# Sequential mutation of an antibody Fv against an HNH/Endo VII nuclease toxin

The target is an HNH/Endo VII superfamily nuclease toxin from Eubacteriales.

Target sequence: MKGYNSDYGGGGNGKAVNGEDYNGAGSKSVGRVDSVNITADVHSVPTTGEPNSVSKNYKDGKLDSERYYDGDGNAYLDIDYSDHGNPKTHPKVPHEHNIWFDNDGGFHRGRDKGINK

Starting antibody, heavy then light variable domain, each numbered sequentially: VH: EVQLQESGPSLVKPSQTLSLTCSVTGDSITSGAQSWIRKFPGNKLEYMGYISSRGRAYYHPSLKSRISITRDTSKNQHYLQLSSVTTEDTATYYCANGIMNYWGEGTLVTVSA VL: DIVLTQSPATLSVTPGDSVSLSCRASQSKSINVHWYQQKSHESPRLLIKYTSKLASGIPSRFSGSGSGTDFTLSINSVETEDFGMYFCQQNSGVKFTFGGGTKLEIK

Predicted starting complex, target first:
Amino acid sequence: MKGYNSDYGGGGNGKAVNGEDYNGAGSKSVGRVDSVNITADVHSVPTTGEPNSVSKNYKDGKLDSERYYDGDGNAYLDIDYSDHGNPKTHPKVPHEHNIWFDNDGGFHRGRDKGINK
Amino acid sequence: EVQLQESGPSLVKPSQTLSLTCSVTGDSITSGAQSWIRKFPGNKLEYMGYISSRGRAYYHPSLKSRISITRDTSKNQHYLQLSSVTTEDTATYYCANGIMNYWGEGTLVTVSA
Amino acid sequence: DIVLTQSPATLSVTPGDSVSLSCRASQSKSINVHWYQQKSHESPRLLIKYTSKLASGIPSRFSGSGSGTDFTLSINSVETEDFGMYFCQQNSGVKFTFGGGTKLEIK
Repeated sequence: MKGYNSDYGGGGNGKAVNGEDYNGAGSKSVGRVDSVNITADVHSVPTTGEPNSVSKNYKDGKLDSERYYDGDGNAYLDIDYSDHGNPKTHPKVPHEHNIWFDNDGGFHRGRDKGINK
Repeated sequence: EVQLQESGPSLVKPSQTLSLTCSVTGDSITSGAQSWIRKFPGNKLEYMGYISSRGRAYYHPSLKSRISITRDTSKNQHYLQLSSVTTEDTATYYCANGIMNYWGEGTLVTVSA
Repeated sequence: DIVLTQSPATLSVTPGDSVSLSCRASQSKSINVHWYQQKSHESPRLLIKYTSKLASGIPSRFSGSGSGTDFTLSINSVETEDFGMYFCQQNSGVKFTFGGGTKLEIK
């Protein structure tokens, strides 16, 4: 099966090849999405996953976050839909975080920033 | 159908550089990660490293000073170089793609004086 | 770094038995584990991806489960073609590791 979408990617709400919806908040940072995985009430979402996929993490029945994986299966973008309840840091939601791996394979998650529309 | 095939010498002398080629058909090597793995006598596997879809290589820390993984996208091949080999590098060497859905047949490399 | 410890090192069974193979991670990092089978003179074969997803073409008698530090490969009613080595593997970020393997052999 060649479920490869060669466009920009979703850039927001859309359907993966397996018929599952993803949100994406309209972000232009969202690349190709071939499948959607659902998780609930996990402490942290894995830093690697299926190539060209998104993991939608729900807390208390509400979408909490999405983690996007590139063609190598590496996380590259988080979109947070909750502010995590911190009274001293209430960043506007939704927001995104860039994710990258350094030369030694170390995982890095950047600062929250507004959705790249 | 994706197929991978390793090629290179089966005998290498200590202190030399081991050079292997992985030839891939049925998919582009730029579609995902392309990995090298070796199996030692005694059935132990070691993940050596991979080259990403975008061409960035990542290596096992124990090999960091001796290993190089590169590719030629026009030939749809990727390459392993392991320098300064010793008899402890004797193993069957495999290439694999993606999350290692497809593996090559493997090639036994013996390091011997 | 995450170390994967597989147990037992060898498991001797009769065809038709149901078995479970263990893979324990040294850290609880919300990892996924992949499982591979390697028979004599063959290349490894992906059985289970992302802890519990059956790989394409793999018989349904194979299943995977686990979370945190404890992961399990189960084989319901072992068949003669199932004997061989079994490896778990994880990648934490771009750092990949294999477990030491479990040999499944005929009793």

Structures and outcomes alike are computed, not measured: a model predicts each interface and estimates from it how binding changes.

1. Trial 1 combines two mutations in the starting design, heavy I99M in CDR-H3 and light V94L in CDR-L3. The pair is predicted to be harmful, and the starting design remains the best so far. Heavy I99 has no steady contact with the target, whereas light V94 packs against target F101 and G105. The model finds no reliable placement for the variant, so its new contacts cannot be read. Leucine and methionine are both greasy, like the residues they replace, and the old contacts do not explain the loss or assign it to either mutation.

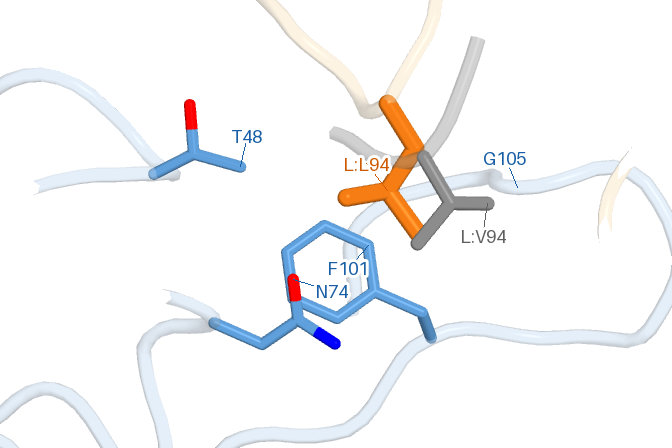
Light V94L near target T48, N74, F101 and G105, with the old side chain in gray, the new one in orange and the target's residues in blue. The close-ups each come from a single predicted structure, whose polar contacts are dashed; the text follows the consensus of the predictions, so the two can differ.

2. Trial 2 changes four positions of the starting design: heavy G32R in CDR-H1, heavy Y50Q in CDR-H2, light N32I in CDR-L1 and light G93M in CDR-L3. The combination comes out behind in the prediction and is not carried forward. In the best design so far, heavy G32 lies close to target G71 and D72, heavy Y50 hydrogen-bonds to N74, light N32 grazes P46, and the backbone of light G93 hydrogen-bonds to T47. No dependable pose emerges for the variant. One possible contribution is light N32I, which puts a greasy side chain in place of a polar one, but the four effects cannot be separated.

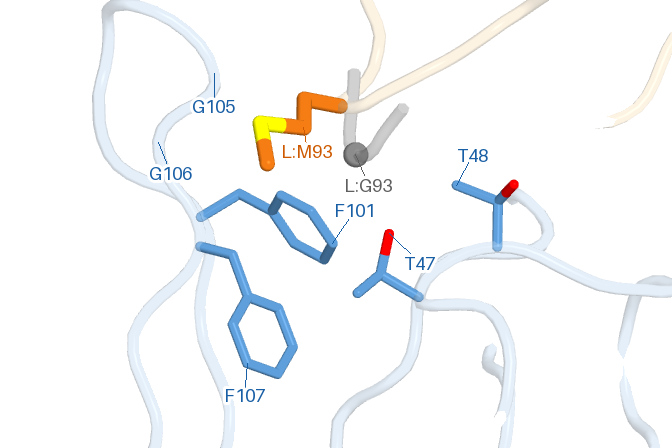
Light G93M near target T47, T48, F101, G105, G106 and F107.

3. Trial 3 makes a single mutation in the starting design, light V94I in CDR-L3. It is expected to reduce affinity, so V94 stays. The valine packs on target F101 and G105, a greasy side chain against an aromatic ring and a glycine. Isoleucine is greasy too and only slightly larger, yet the model cannot place the variant with confidence. Loss of greasy character therefore cannot be the reason, and the contacts offer no other.

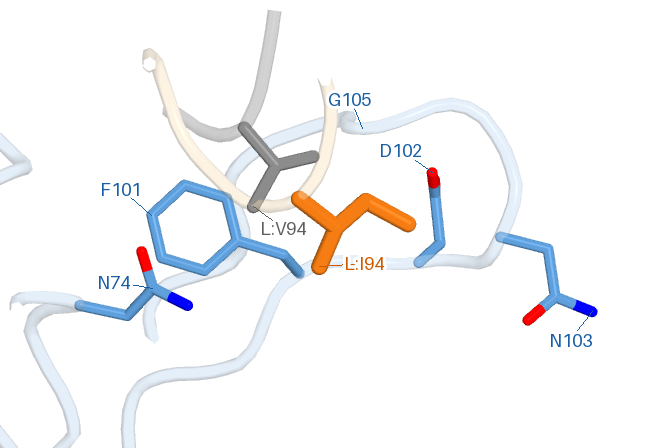
Light V94I near target N74, F101, D102, N103 and G105.

4. Trial 4 brings four light-chain mutations into the starting design: S30P in CDR-L1, and S92Y, G93N and V94L in CDR-L3. Together they are predicted to be advantageous, and all four carry forward in the new best design so far. Light S30 hydrogen-bonds to target S44 and packs on it; P30 keeps only the packing. Residue 92 lies near T47 before and after. At 93, the glycine's backbone hydrogen bond to T47 gives way to light contacts by asparagine with T47, G105, G106 and F107. L94 packs on F101 and G105, as V94 did. Elsewhere, heavy R56 gains a hydrogen bond to the backbone of D102. The broader reach of N93 may help offset the lost hydrogen bonds, though the group cannot be divided into individual effects.

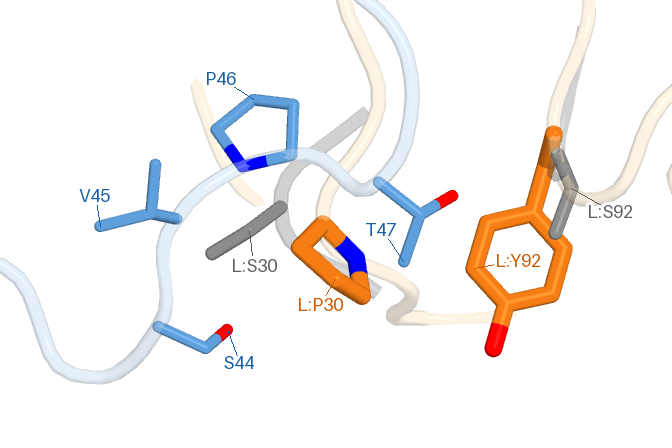
Light S30P and S92Y near target S44, V45, P46 and T47.

5. Trial 5 applies light N32I in CDR-L1 and light L94H in CDR-L3 to the best design so far. The modelled interaction gets much weaker, and neither mutation is kept. Light N32 sits lightly against target P46 and T48, while L94 packs on F101 and G105. The variant has no trustworthy pose. Histidine is more polar than leucine and probably suits the greasy contact with F101 less well, but N32I may share the blame.

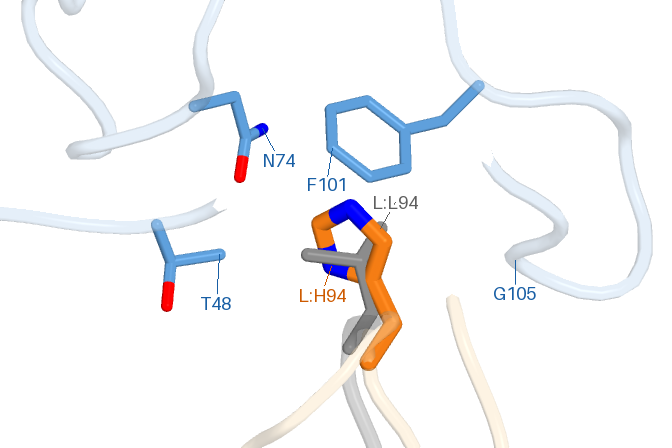
Light L94H near target T48, N74, F101 and G105.

6. Trial 6 tests heavy I29V in CDR-H1, heavy Y58F in CDR-H2, light P30S in CDR-L1 and light L94G in CDR-L3. The set is predicted to be severely damaging, and the best design so far is unchanged. Heavy I29 makes no steady contact, and heavy Y58 lies near target D102, N103 and G105. Light P30 packs on S44, and light L94 on F101 and G105. Again the new contacts are unknown, for want of a reliable model. Glycine has no side chain to replace leucine's greasy packing, a likely but unproven part of the loss.

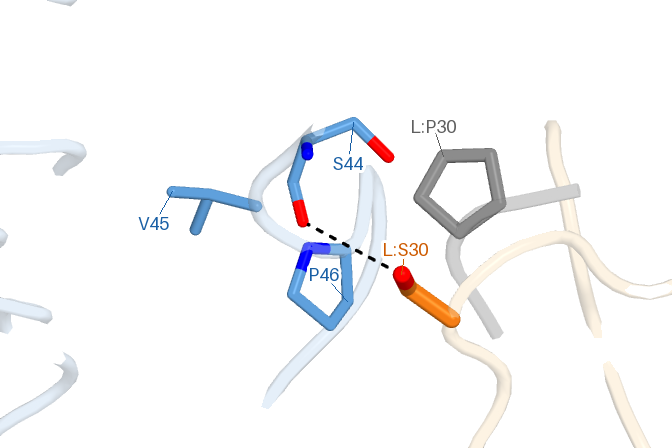
Light P30S near target S44, V45 and P46.

7. Trial 7 introduces heavy G32E in CDR-H1, light I31L in CDR-L1, and light N91P and N93I in CDR-L3. The quartet is expected to reduce affinity strongly and is dropped. Heavy G32 lies beside target G71 and D72, and light I31 touches P46. Light N91 hydrogen-bonds to T48 and packs on it, while N93 reaches T47, G105, G106 and F107. The model gives no firm pose for the variant. Glutamate at heavy 32 would bring a negative charge near the acidic D72, which may contribute, but no mutation is tested alone here.

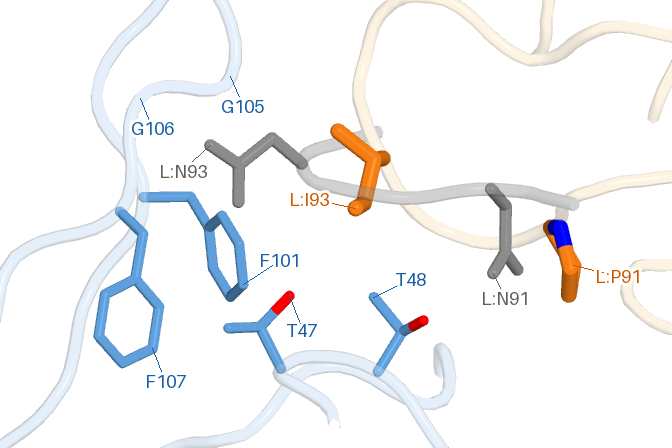
Light N93I and N91P, with the variant laid onto the earlier design's pose, near target T47, T48, F101, G105, G106 and F107.

8. Trial 8 makes one mutation, light K95R in CDR-L3. It is predicted to be tolerated, with essentially no change, and K95 is retained. The lysine hydrogen-bonds to the backbone of target D104; the arginine only grazes that residue. Meanwhile, heavy Y50 gains a hydrogen bond to N74. Both side chains carry a positive charge near an acidic residue, which may be why the exchange is neutral.

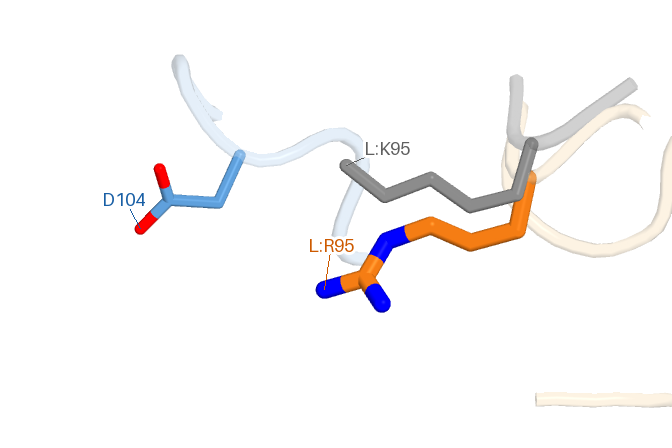
Light K95R near target D104.

9. Trial 9 places histidine in CDR-H3 through heavy G98H. The mutant comes out ahead in the prediction and becomes the best design so far. G98 has no steady target contact, whereas H98 packs on target P51. The gain probably reflects the added ring, which offers a surface to the proline where glycine has no side chain.

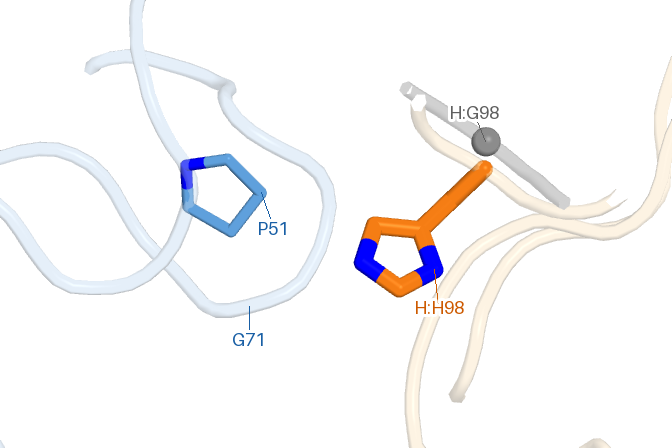
Heavy G98H near target P51 and G71.

10. Trial 10 exchanges an amide for an acid in CDR-L3, light N91D. The modelled interaction gets stronger, and D91 carries forward. Both side chains hydrogen-bond to target T48, though the aspartate no longer packs on it. Other contacts move as well: heavy Y58 now packs on G105, and heavy H98 packs on D72 and hydrogen-bonds to its backbone, while light K95 loses its hydrogen bond to the backbone of D104. The improvement may come from these heavy-chain gains, since the contacts at 91 itself do not account for it.

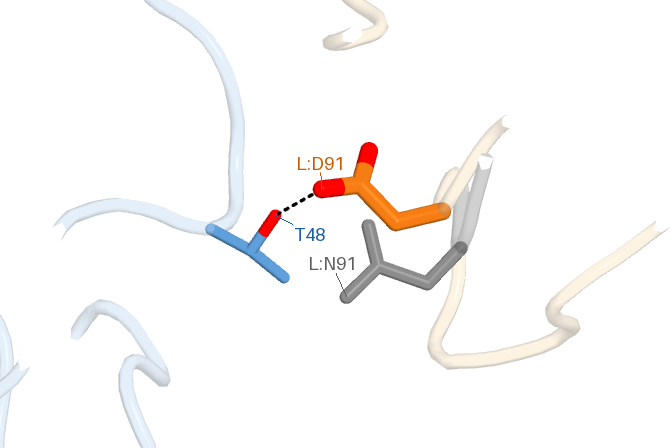
Light N91D near target T48.

11. Trial 11 pairs heavy H98R in CDR-H3 with light K29V in CDR-L1. Together they are predicted to be helpful, and both enter the best design so far. Heavy H98 packs on target D72 and hydrogen-bonds to its backbone; R98 does the same and adds a hydrogen bond to the backbone of G49. Light residue 29 has no steady contact before or after. Heavy Y50 regains its hydrogen bond to N74, and light P30 shifts its packing from S44 to V42 and P46, but light N32 and D91 both lose hydrogen bonds to T48. Arginine's length and positive charge plausibly suit the site around D72, although K29V is not isolated.

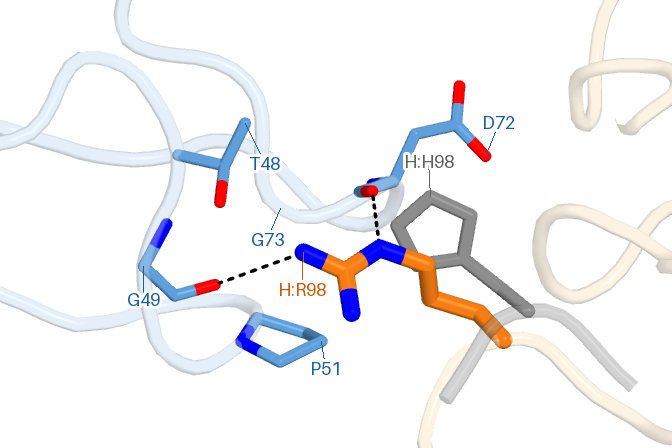
Heavy H98R near target T48, G49, P51, D72 and G73.

12. Trial 12 returns to CDR-H1 with heavy G32H alone. It is predicted to be harmless, roughly level with the best design so far, which keeps G32. Glycine lies lightly against target G71 and D72, and histidine touches only D72. The pose shifts: the backbone of light Y92 gains a hydrogen bond to T47, while heavy R98 loses its hydrogen bond to the backbone of G49 and light K49 its salt bridge with E50. The added side chain seems to win little contact of its own.

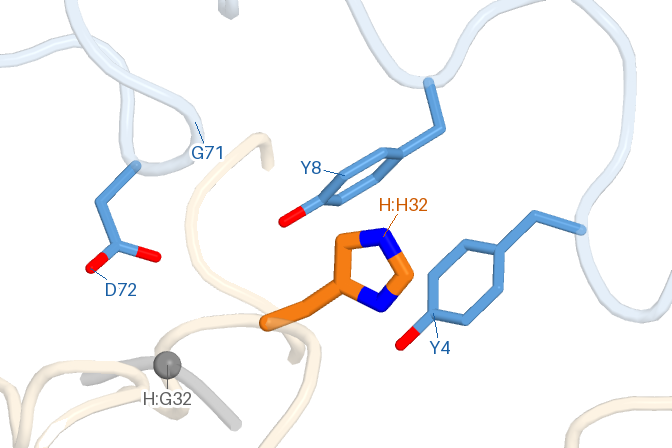
Heavy G32H near target Y4, Y8, G71 and D72.

13. Trial 13 makes the single mutation heavy Y58E in CDR-H2. It is predicted to be highly damaging, and Y58 stays. The tyrosine packs on target G105; the glutamate has no steady contact. In the shifted pose, heavy Y50 loses its hydrogen bond to N74, heavy R56 its hydrogen bond to the backbone of F101, and heavy K64 its salt bridge with D104. A negative charge is probably unwelcome in this region, where the target presents D102 and D104.

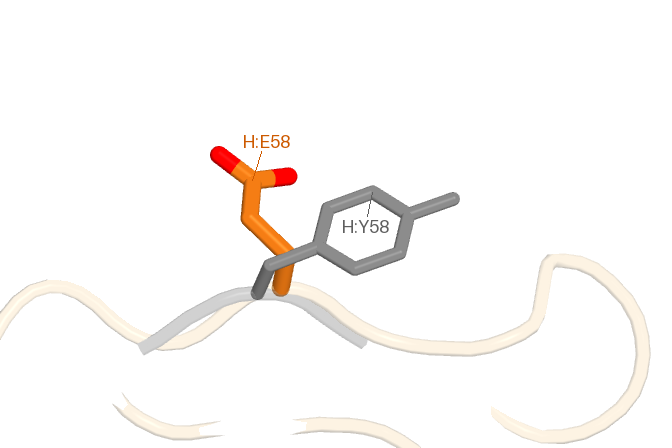
Heavy Y58E, with the old binder laid onto the new pose and no target residue close enough to be drawn.

14. Trial 14 replaces the CDR-H3 arginine through heavy R98Q. The change is expected to reduce affinity greatly, so R98 remains. Arginine packs on target D72 and hydrogen-bonds to the backbones of D72 and G49. Glutamine instead packs on P51 and hydrogen-bonds to the backbone of G71. The pose moves, and light K49 loses its salt bridge with E50, as light Y92 does its hydrogen bond to S44. Glutamine is uncharged, so it probably serves less well beside the acidic D72.

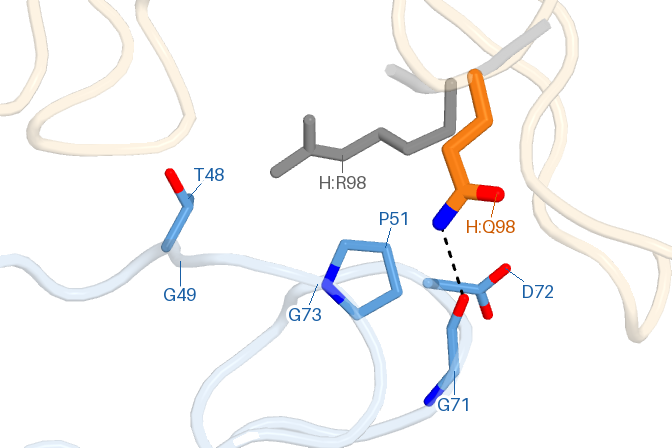
Heavy R98Q near target T48, G49, P51, G71, D72 and G73.

15. Trial 15 combines light P30S in CDR-L1 with light Y92S in CDR-L3, restoring the starting residue at both positions. The pair is predicted to be advantageous and forms the new best design so far. P30 packs on target V42 and P46, S30 on D41 and P46. Y92 hydrogen-bonds to S44 and packs on S44 and P46; S92 keeps only the packing on P46, but its backbone hydrogen bonds extend from T47 to T48. Light I31 now packs on T39, and the backbone of light N93 hydrogen-bonds to T48. The smaller serines may let the loops settle closer, though the two effects are not separated.

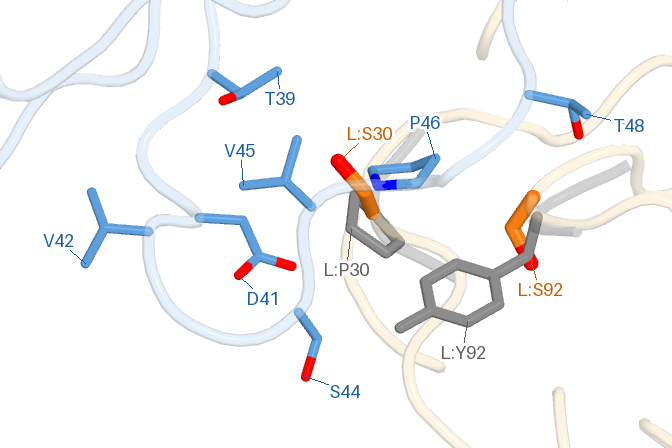
Light P30S and Y92S near target T39, D41, V42, S44, V45, P46 and T48.

The design from Trial 15 is the best overall, with a large predicted improvement over the start. It carries heavy G98R and light K29V, N91D, G93N and V94L.

Best design, heavy then light variable domain: VH: EVQLQESGPSLVKPSQTLSLTCSVTGDSITSGAQSWIRKFPGNKLEYMGYISSRGRAYYHPSLKSRISITRDTSKNQHYLQLSSVTTEDTATYYCANRIMNYWGEGTLVTVSA VL: DIVLTQSPATLSVTPGDSVSLSCRASQSVSINVHWYQQKSHESPRLLIKYTSKLASGIPSRFSGSGSGTDFTLSINSVETEDFGMYFCQQDSNLKFTFGGGTKLEIK

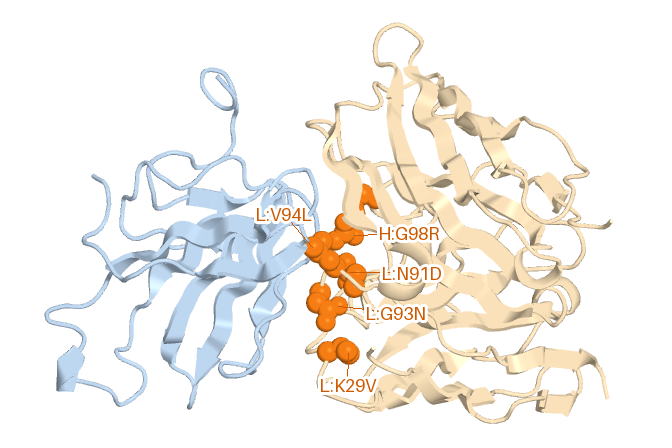
The whole final complex, with the target in pale blue, the binder in pale orange and the side chains that differ from the start as orange spheres.

## What this target wants from a binder

The predictions favor a positive side chain at heavy 98, beside D72. Arginine there is far better than glutamine, and histidine improves on glycine; the step from histidine to arginine comes with light K29V, so its own share is uncertain. Heavy Y58, which packs on F101 and G105 in the best design, should stay aromatic or at least not become acidic: glutamate is strongly disfavored, while phenylalanine appears only in a failing group. Heavy Y50 is worth keeping for its hydrogen bond to N74, though glutamine there is tested only among other mutations. Heavy G32 gains nothing from histidine, and arginine and glutamate occur only in losing combinations.

On the light chain, position 94 favors a greasy side chain against F101 and G105, but shape matters in ways the contacts do not explain. Isoleucine alone is worse than valine, leucine appears in both a losing and a winning group, and histidine and glycine occur only in strongly losing ones. Aspartate at 91 is favored over asparagine, and 95 accepts lysine or arginine near D104. Asparagine at 93 belongs to a winning group, with methionine and isoleucine found only in losing ones. Light N32 is best left polar, since isoleucine features in two failures, neither of which isolates it. Serines at 30 and 92 are favored as a pair over proline and tyrosine. Light K49 and K53 form salt bridges with E50 in the best design, so their positive charges are sensible to keep, although neither position is tested.